# Substitutions in a nanobody against a HIT domain-containing protein

The target, a HIT domain-containing protein: MDEHWRVAHAFGTALPGWLVLLPRRHVTAIADLTDAEAVGLGVWQVRLSRALHRVTGCAKTYVAQFAEAPGFGHVHFHVIPRAVDLAAESRGPSIFGLLDAAHEVPVAERDALAGRLAAYLAE

The starting nanobody, numbered sequentially rather than by an antibody scheme: QVQLVESGGGVVQPGRSLRLSCAASGFTISTNNIGWYRQAPGKQRELVARIIMGFDITNYADSVKGRFTISRDNSKNTMYLQMNSLKPEDTAVYYCAAAVPVSPVGFRSHWGQGTQVTVSS

The predicted pose of the binder on its target:
Amino acid sequence: MDEHWRVAHAFGTALPGWLVLLPRRHVTAIADLTDAEAVGLGVWQVRLSRALHRVTGCAKTYVAQFAEAPGFGHVHFHVIPRAVDLAAESRGPSIFGLLDAAHEVPVAERDALAGRLAAYLAE
Amino acid sequence: QVQLVESGGGVVQPGRSLRLSCAASGFTISTNNIGWYRQAPGKQRELVARIIMGFDITNYADSVKGRFTISRDNSKNTMYLQMNSLKPEDTAVYYCAAAVPVSPVGFRSHWGQGTQVTVSS
């Protein structure tokens, strides 16, 4: 992505286009981000959201940061495309129920989607 | 090592209750999706109930709403499924499962060995 940030498609999720935006530096609190990193965070949230709208046709994106799982406390932001037809019971915080490996997005589909997002972002 | 061990299955008459337990080790149930799934002979495995991470949000399959209750005891790292008003169609092998992070961008599923629940007169 750039000097300060990288993006990956999540795995172990049932939702295509679930992105994770991470600082390249090991940081465990948003308060510890530098001002340069904070500017990039704002820009990348918007750029990723635009790419997800274009590529997936989602109605909006959700952005969330918790980083509370033991061993995974480094800052990372979920950028999640909310499909137009997502069931009402899965909207909002309930969307995290789609971290459900029983219905995981196939690797080929995930990789194809990531390629389309990368092409869009390179424009 | 992540392990999930189910207990509490058995044979019961329709209308009776069972309580399933899932003892977890190697990860913390309070910060992960954890839930119950079941598979009847000749059917696909289906979600029964789950707790979404640390949000205290629960999801239930329509077929069990009002009859089954999922809960957890974080101090014992154990999840439960209280199954009331059991019906023959609830007969299945019941599994607990968790999505456990292996990186900031990904999760790996872990499954227990299953416990049989049989509801018959």

All structures and binding outcomes here are computed predictions, untested by experiment.

## 1. p.Asn33Leu

For the p.Asn33Leu variant, the predicted interface is weaker than that of the starting design. Binder Asn33, in CDR1, hydrogen-bonds to the backbone of target Phe96 and Leu99. Leucine is similar in size but has no polar group to make those bonds. That is a likely cause, although the variant cannot be modelled reliably.

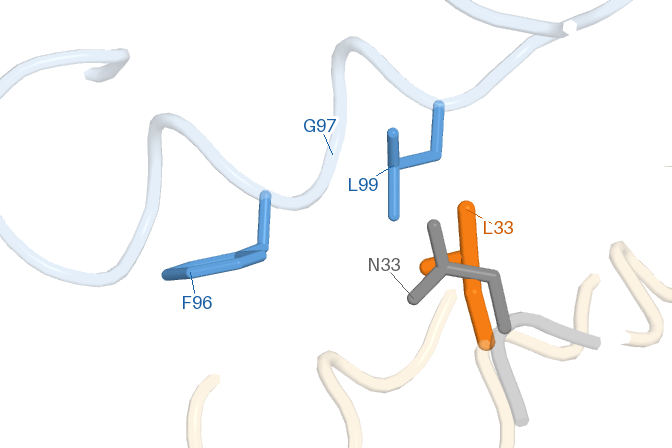
The p.Asn33Leu site, with the old side chain in gray, the new one in orange, and target Phe96, Gly97 and Leu99 in blue. Throughout, dashed lines are the polar contacts of just the one model drawn; the text counts only contacts that most of the models share.

## 2. p.Thr28Val

The substitution p.Thr28Val is predicted to leave binding about unchanged, and the starting design is kept. Binder Thr28, in CDR1, only grazes target Pro70. Valine swaps a hydroxyl for a methyl group while keeping the shape, which may matter little at so marginal a contact. Its own placement is uncertain.

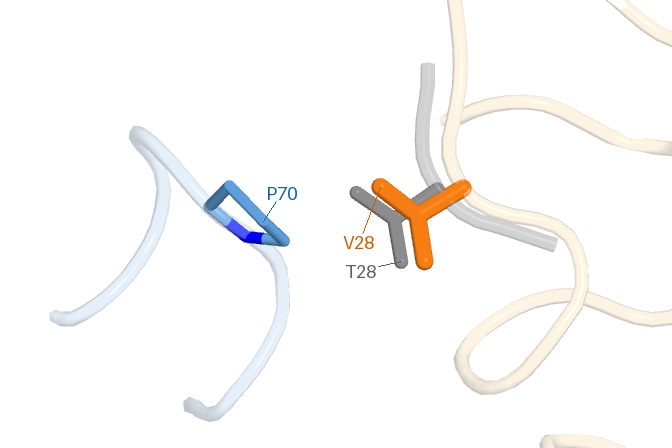
The p.Thr28Val site with target Pro70.

## 3. p.Gly106Ser

After p.Gly106Ser, modelled binding deteriorates. Binder Gly106, in CDR3, hardly meets target Phe11, but its neighbours Val105 and Phe107 both form backbone hydrogen bonds with that residue. No dependable structure emerges for the variant. Even a small side chain may disturb the backbone shape this pairing needs.

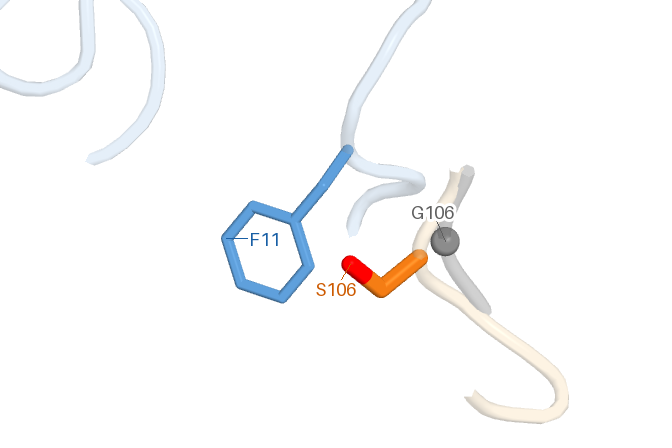
The p.Gly106Ser site with target Phe11.

## 4. p.Gly106Ile

The computed interaction of the p.Gly106Ile variant loses strength against the best design so far. Isoleucine could in principle turn glycine's faint contact with target Phe11 into hydrophobic packing, but no reliable model shows this. Its branched side chain restricts the backbone, which may suit this part of CDR3 poorly.

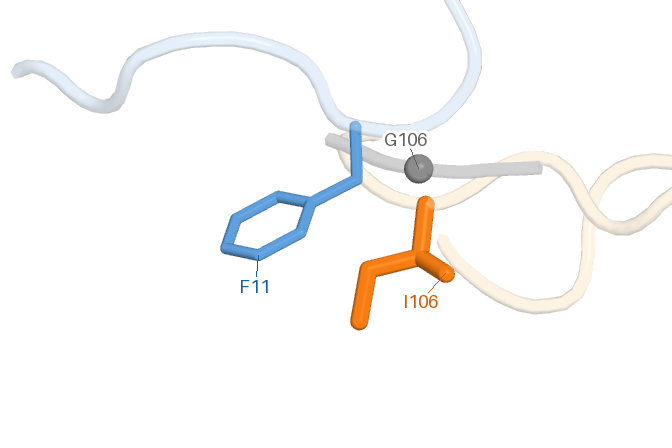
The p.Gly106Ile site with target Phe11.

## 5. p.Pro104Trp

The p.Pro104Trp variant is expected to bind the target less well. Binder Pro104, in CDR3, rests against target Leu22 and Phe72, offering a compact nonpolar ring that also stiffens the loop. Tryptophan's contacts cannot be established. It may be too bulky for the site, or the loop may need proline's rigidity.

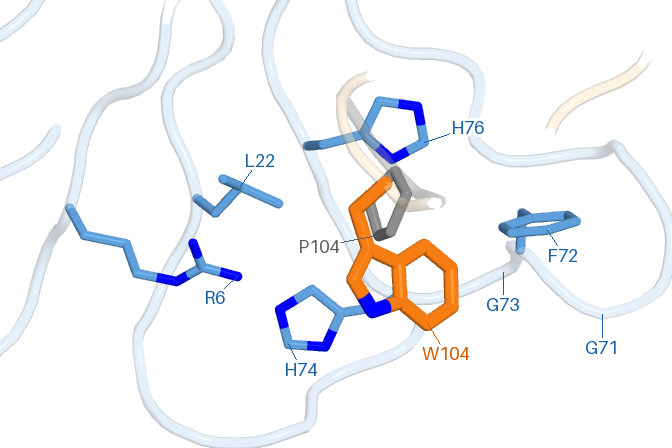
The p.Pro104Trp site with target residues including Leu22, Phe72, His74 and His76.

## 6. p.Gly106Asp

The substitution p.Gly106Asp is predicted to weaken binding. It puts a negative charge where the binder's glycine skims target Phe11, and the resulting arrangement is unclear. A carboxylate is a poor partner for a nonpolar surface, but uncharged serine and isoleucine also lose ground, so the loss of glycine is the simpler explanation.

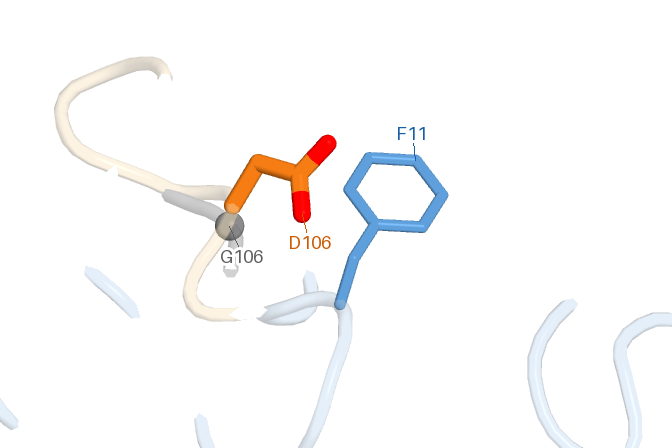
The p.Gly106Asp site with target Phe11.

## 7. p.Gly106Pro

Predicted binding declines after p.Gly106Pro. What replaces glycine's light contact with target Phe11 is unknown, as the model is unreliable. Proline locks the backbone and removes its amide hydrogen, so the result fits the idea that CDR3 needs glycine's conformational freedom here.

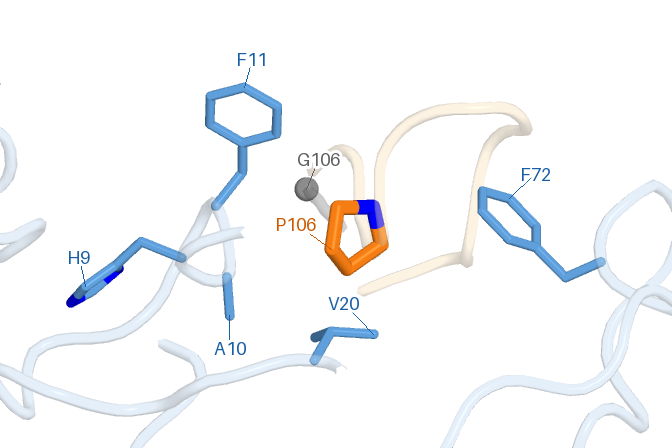
The p.Gly106Pro site with target His9, Ala10, Phe11, Val20 and Phe72.

## 8. p.Ile52Leu

With p.Ile52Leu, the modelled interaction is weaker than in the best design so far. Binder Ile52, in CDR2, lies against Ser94, Phe96 and Gly97 on a target helix. Leucine has the same size and hydrophobic character but branches farther from the backbone. This suggests that exact shape matters, though there is no trustworthy structure to confirm it.

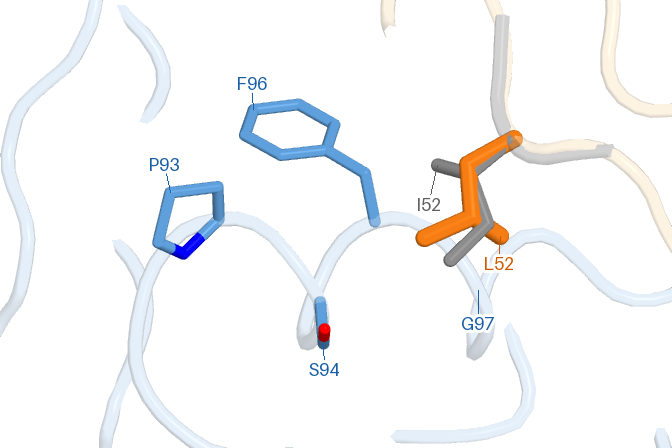
The p.Ile52Leu site with target Pro93, Ser94, Phe96 and Gly97.

## 9. p.Val102Met

For the p.Val102Met variant, the computed interface is poorer. Binder Val102, in CDR3, packs against target Phe11, while methionine cannot be placed with confidence. Both are hydrophobic, so the site may prefer a short, branched side chain to a long, flexible one.

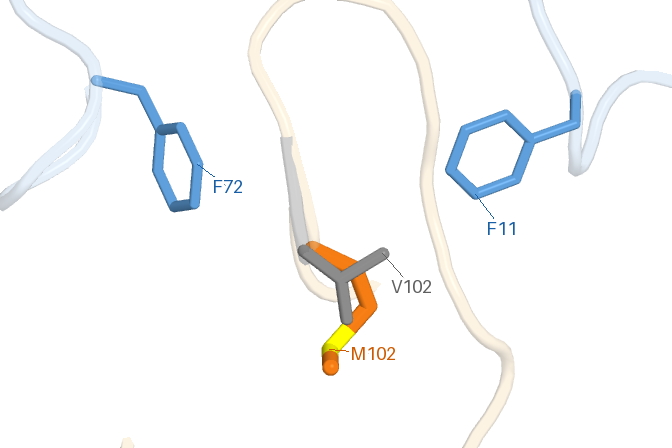
The p.Val102Met site with target Phe11 and Phe72.

## 10. p.Asn33Ile

The substitution p.Asn33Ile is predicted to reduce binding, so the starting design remains the best design so far. The variant's geometry is uncertain, but isoleucine, like leucine, cannot replace asparagine's hydrogen bonds to the backbone of target Phe96 and Leu99. Hydrophobic target residues can call for a polar partner when the contact is with their backbone.

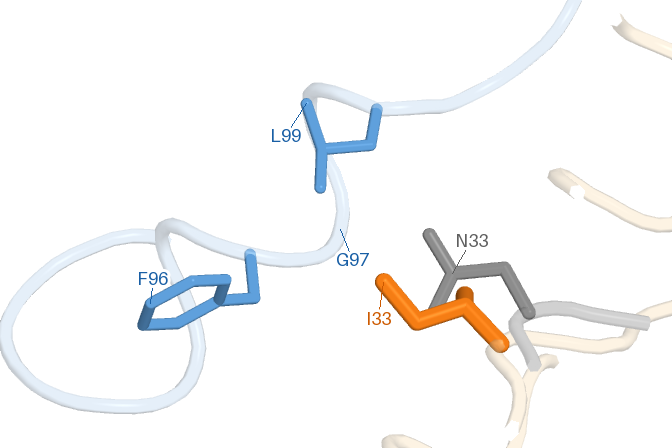
The p.Asn33Ile site with target Phe96, Gly97 and Leu99.

## 11. p.Phe107Tyr

After p.Phe107Tyr, predicted binding improves, and the substitution is carried forward. Like phenylalanine before it, binder Tyr107 in CDR3 pairs its backbone with that of target Phe11 and packs against target Leu99. The aromatic ring stays and gains a hydroxyl, which might suit a partly exposed position. The unchanged contacts do not explain the gain.

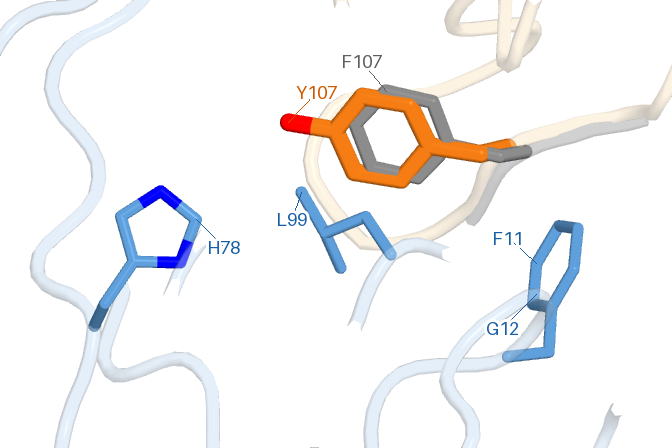
The p.Phe107Tyr site with target Phe11, Gly12, His78 and Leu99.

## 12. p.Val102Met with Tyr107 present

The modelled interaction of the p.Val102Met variant loses strength against the best design so far, which now carries Tyr107. This time methionine can be placed, and it packs against target Phe11 as valine does. The contacts alone give no reason for the loss, but the same outcome in both backgrounds suggests that compact valine fits better.

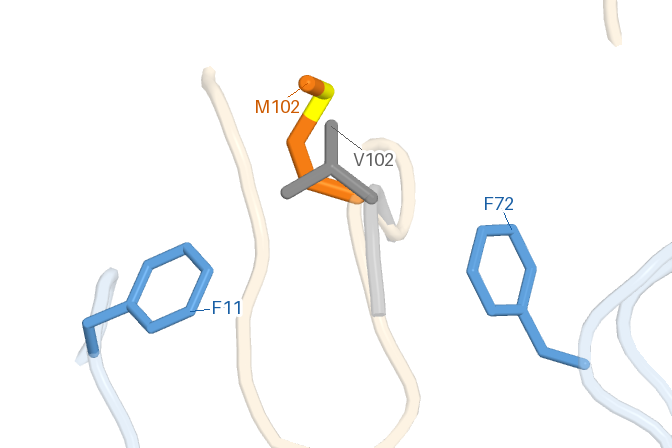
The p.Val102Met site with target Phe11 and Phe72.

## 13. p.Pro101Gln

For the p.Pro101Gln variant, the predicted interface is far stronger, and this becomes the best design so far. Binder Gln101, in CDR3, keeps proline's packing against target Phe72. The new contacts appear in CDR1, where binder Thr28 now packs against target Pro70, and binder Thr31 against target Glu68 and Ala69.

Releasing proline's backbone constraint may let the binder settle closer to this target loop. A substitution can keep its own partner and still change the interface elsewhere.

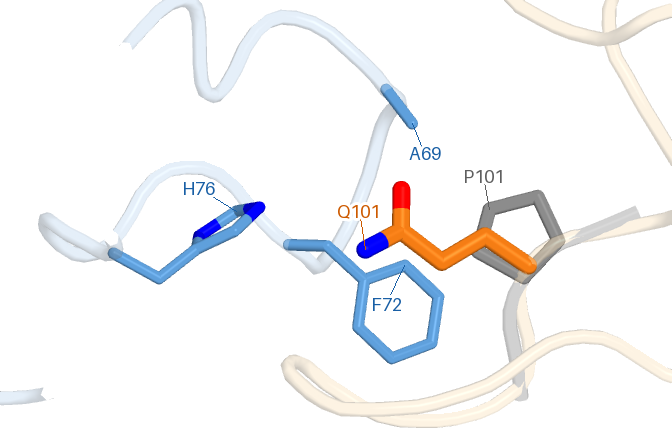
The p.Pro101Gln site with target Ala69, Phe72 and His76.

## 14. p.Asn59Gly

Added to Gln101 and Tyr107, p.Asn59Gly is predicted to weaken binding. Binder Asn59, in CDR2, only brushes target Glu89, and glycine makes no consistent contact with the target. The salt bridge between binder Arg50 and target Asp100, present in the best design so far, also disappears. Asn59 may therefore help to position Arg50 or steady the backbone near it.

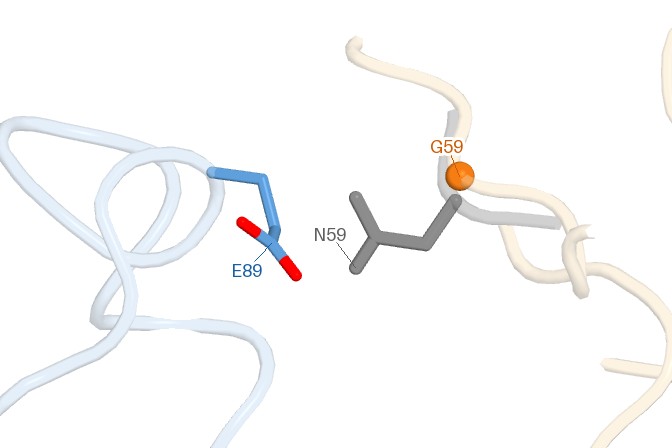
The p.Asn59Gly site with target Glu89.

## 15. p.Gly106Leu

Computed binding deteriorates sharply after p.Gly106Leu. Leucine packs against target Phe11, which glycine scarcely reaches, and binder Ser109 gains hydrogen bonding to target Glu104. However, binder Val102 loses its packing against target Phe11, and binder Thr31 loses target Glu68.

The added bulk seems to rearrange the interface at a cost the new contacts do not repay. Every replacement tried for Gly106 fares worse, which points to a need for glycine's small size or flexibility.

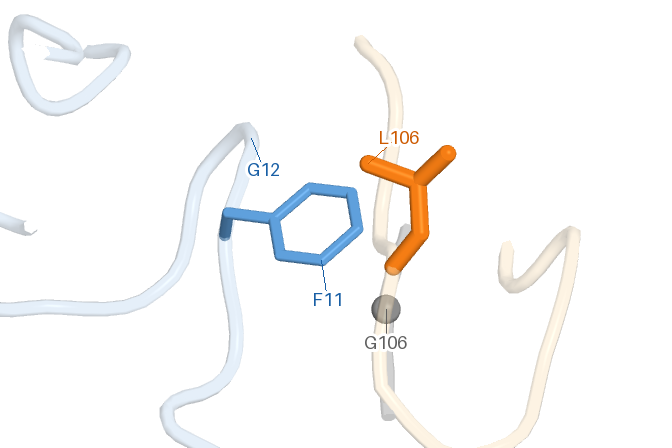
The p.Gly106Leu site with target Phe11 and Gly12.

## 16. p.Ser109Trp

The predicted interaction of the p.Ser109Trp variant is much weaker than that of the best design so far. Binder Ser109, in CDR3, sits against Ala101 in a target loop. The tryptophan variant gives no reliable structure, but a large indole ring plausibly crowds a place where small residues meet.

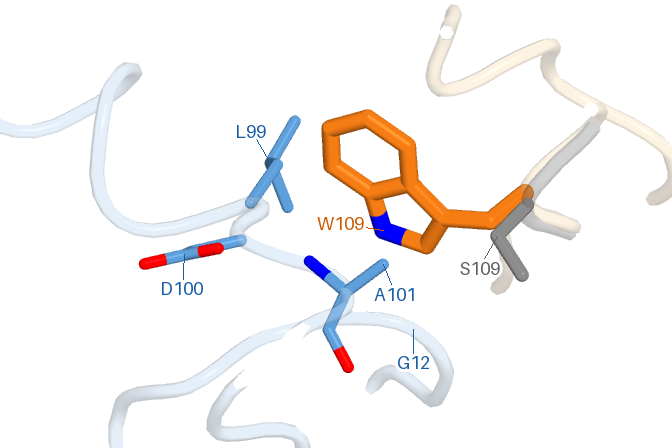
The p.Ser109Trp site with target Gly12, Leu99, Asp100 and Ala101.

## 17. p.Asn33Tyr

The p.Asn33Tyr variant is expected to bind far worse. Tyrosine packs against target Phe96 and Leu99, but asparagine's hydrogen bonds to their backbone are gone. Packing is also lost between binder Thr28 and target Pro70, binder Thr31 and target Ala69, and binder Tyr37 and target Ala102.

Leucine, isoleucine and tyrosine all lack the side-chain amide, which is probably their shared problem. Tyrosine's bulk may also push neighbouring surfaces apart.

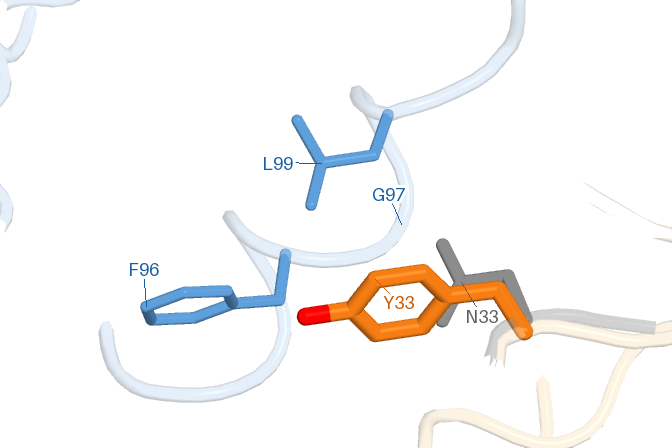
The p.Asn33Tyr site with target Phe96, Gly97 and Leu99.

## 18. p.Ala98Val

The substitution p.Ala98Val is predicted to weaken binding and is not kept. At this position at the base of CDR3, alanine and valine both make only glancing contact with target Ala101. Yet binder Thr28 loses its packing against target Pro70, and binder Thr31 against target Glu68. The larger side chain may shift how the binder's loops sit together.

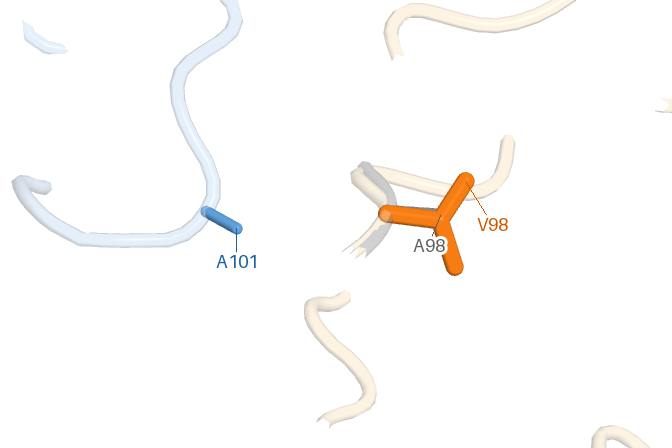
The p.Ala98Val site with target Ala101.

## The final design and what the target wants

The best design overall carries p.Pro101Gln and p.Phe107Tyr: QVQLVESGGGVVQPGRSLRLSCAASGFTISTNNIGWYRQAPGKQRELVARIIMGFDITNYADSVKGRFTISRDNSKNTMYLQMNSLKPEDTAVYYCAAAVQVSPVGYRSHWGQGTQVTVSS

It is predicted to bind far better than the starting design, with moderate confidence in the modelled interface.

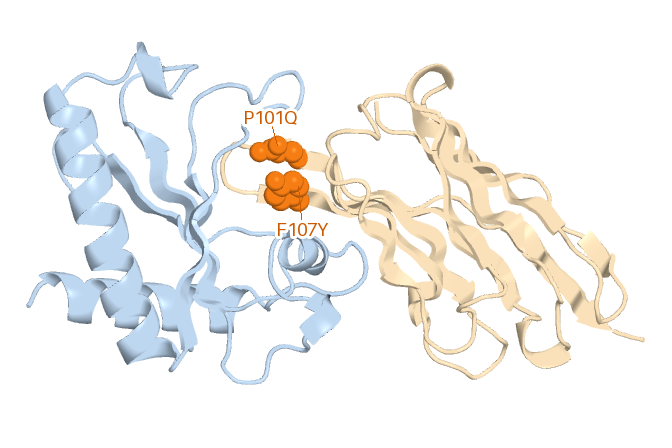
The final complex, with the target in pale blue, the binder in pale orange, and the side chains introduced by p.Pro101Gln and p.Phe107Tyr as orange spheres.

The predictions favor a CDR3 that meets the hydrophobic surface around target Phe11, Val20, Leu22 and Phe72 with compact nonpolar side chains: binder Val102, Pro104 and Val105. Binder Val105 and Tyr107 pair with the backbone of target Phe11, and glycine is preferred between them. Tyrosine is favored over phenylalanine at binder position 107. Glutamine is strongly favored over proline at 101, and comes with CDR1 packing against the target loop from Glu68 to Pro70.

Along the target stretch from Pro93 to Leu99, the predictions favor a small amide at binder position 33 for hydrogen bonds to the backbone, and isoleucine at 52 for packing. Binder Met53, Phe55 and Ile57 add hydrophobic contacts, while binder Tyr37 and Arg50 engage target Asp100. Like Val105, these five are never varied, so their best side chains remain unknown.

The predictions disfavor hydrophobic or aromatic replacements for binder Asn33, the larger side chains tried at binder positions 98, 102, 104, 106 and 109, and removal of the Asn59 side chain. They favor keeping binder Asn59, Ala98 and Gly106 even though these hardly contact the target, probably because they help to position the residues that do.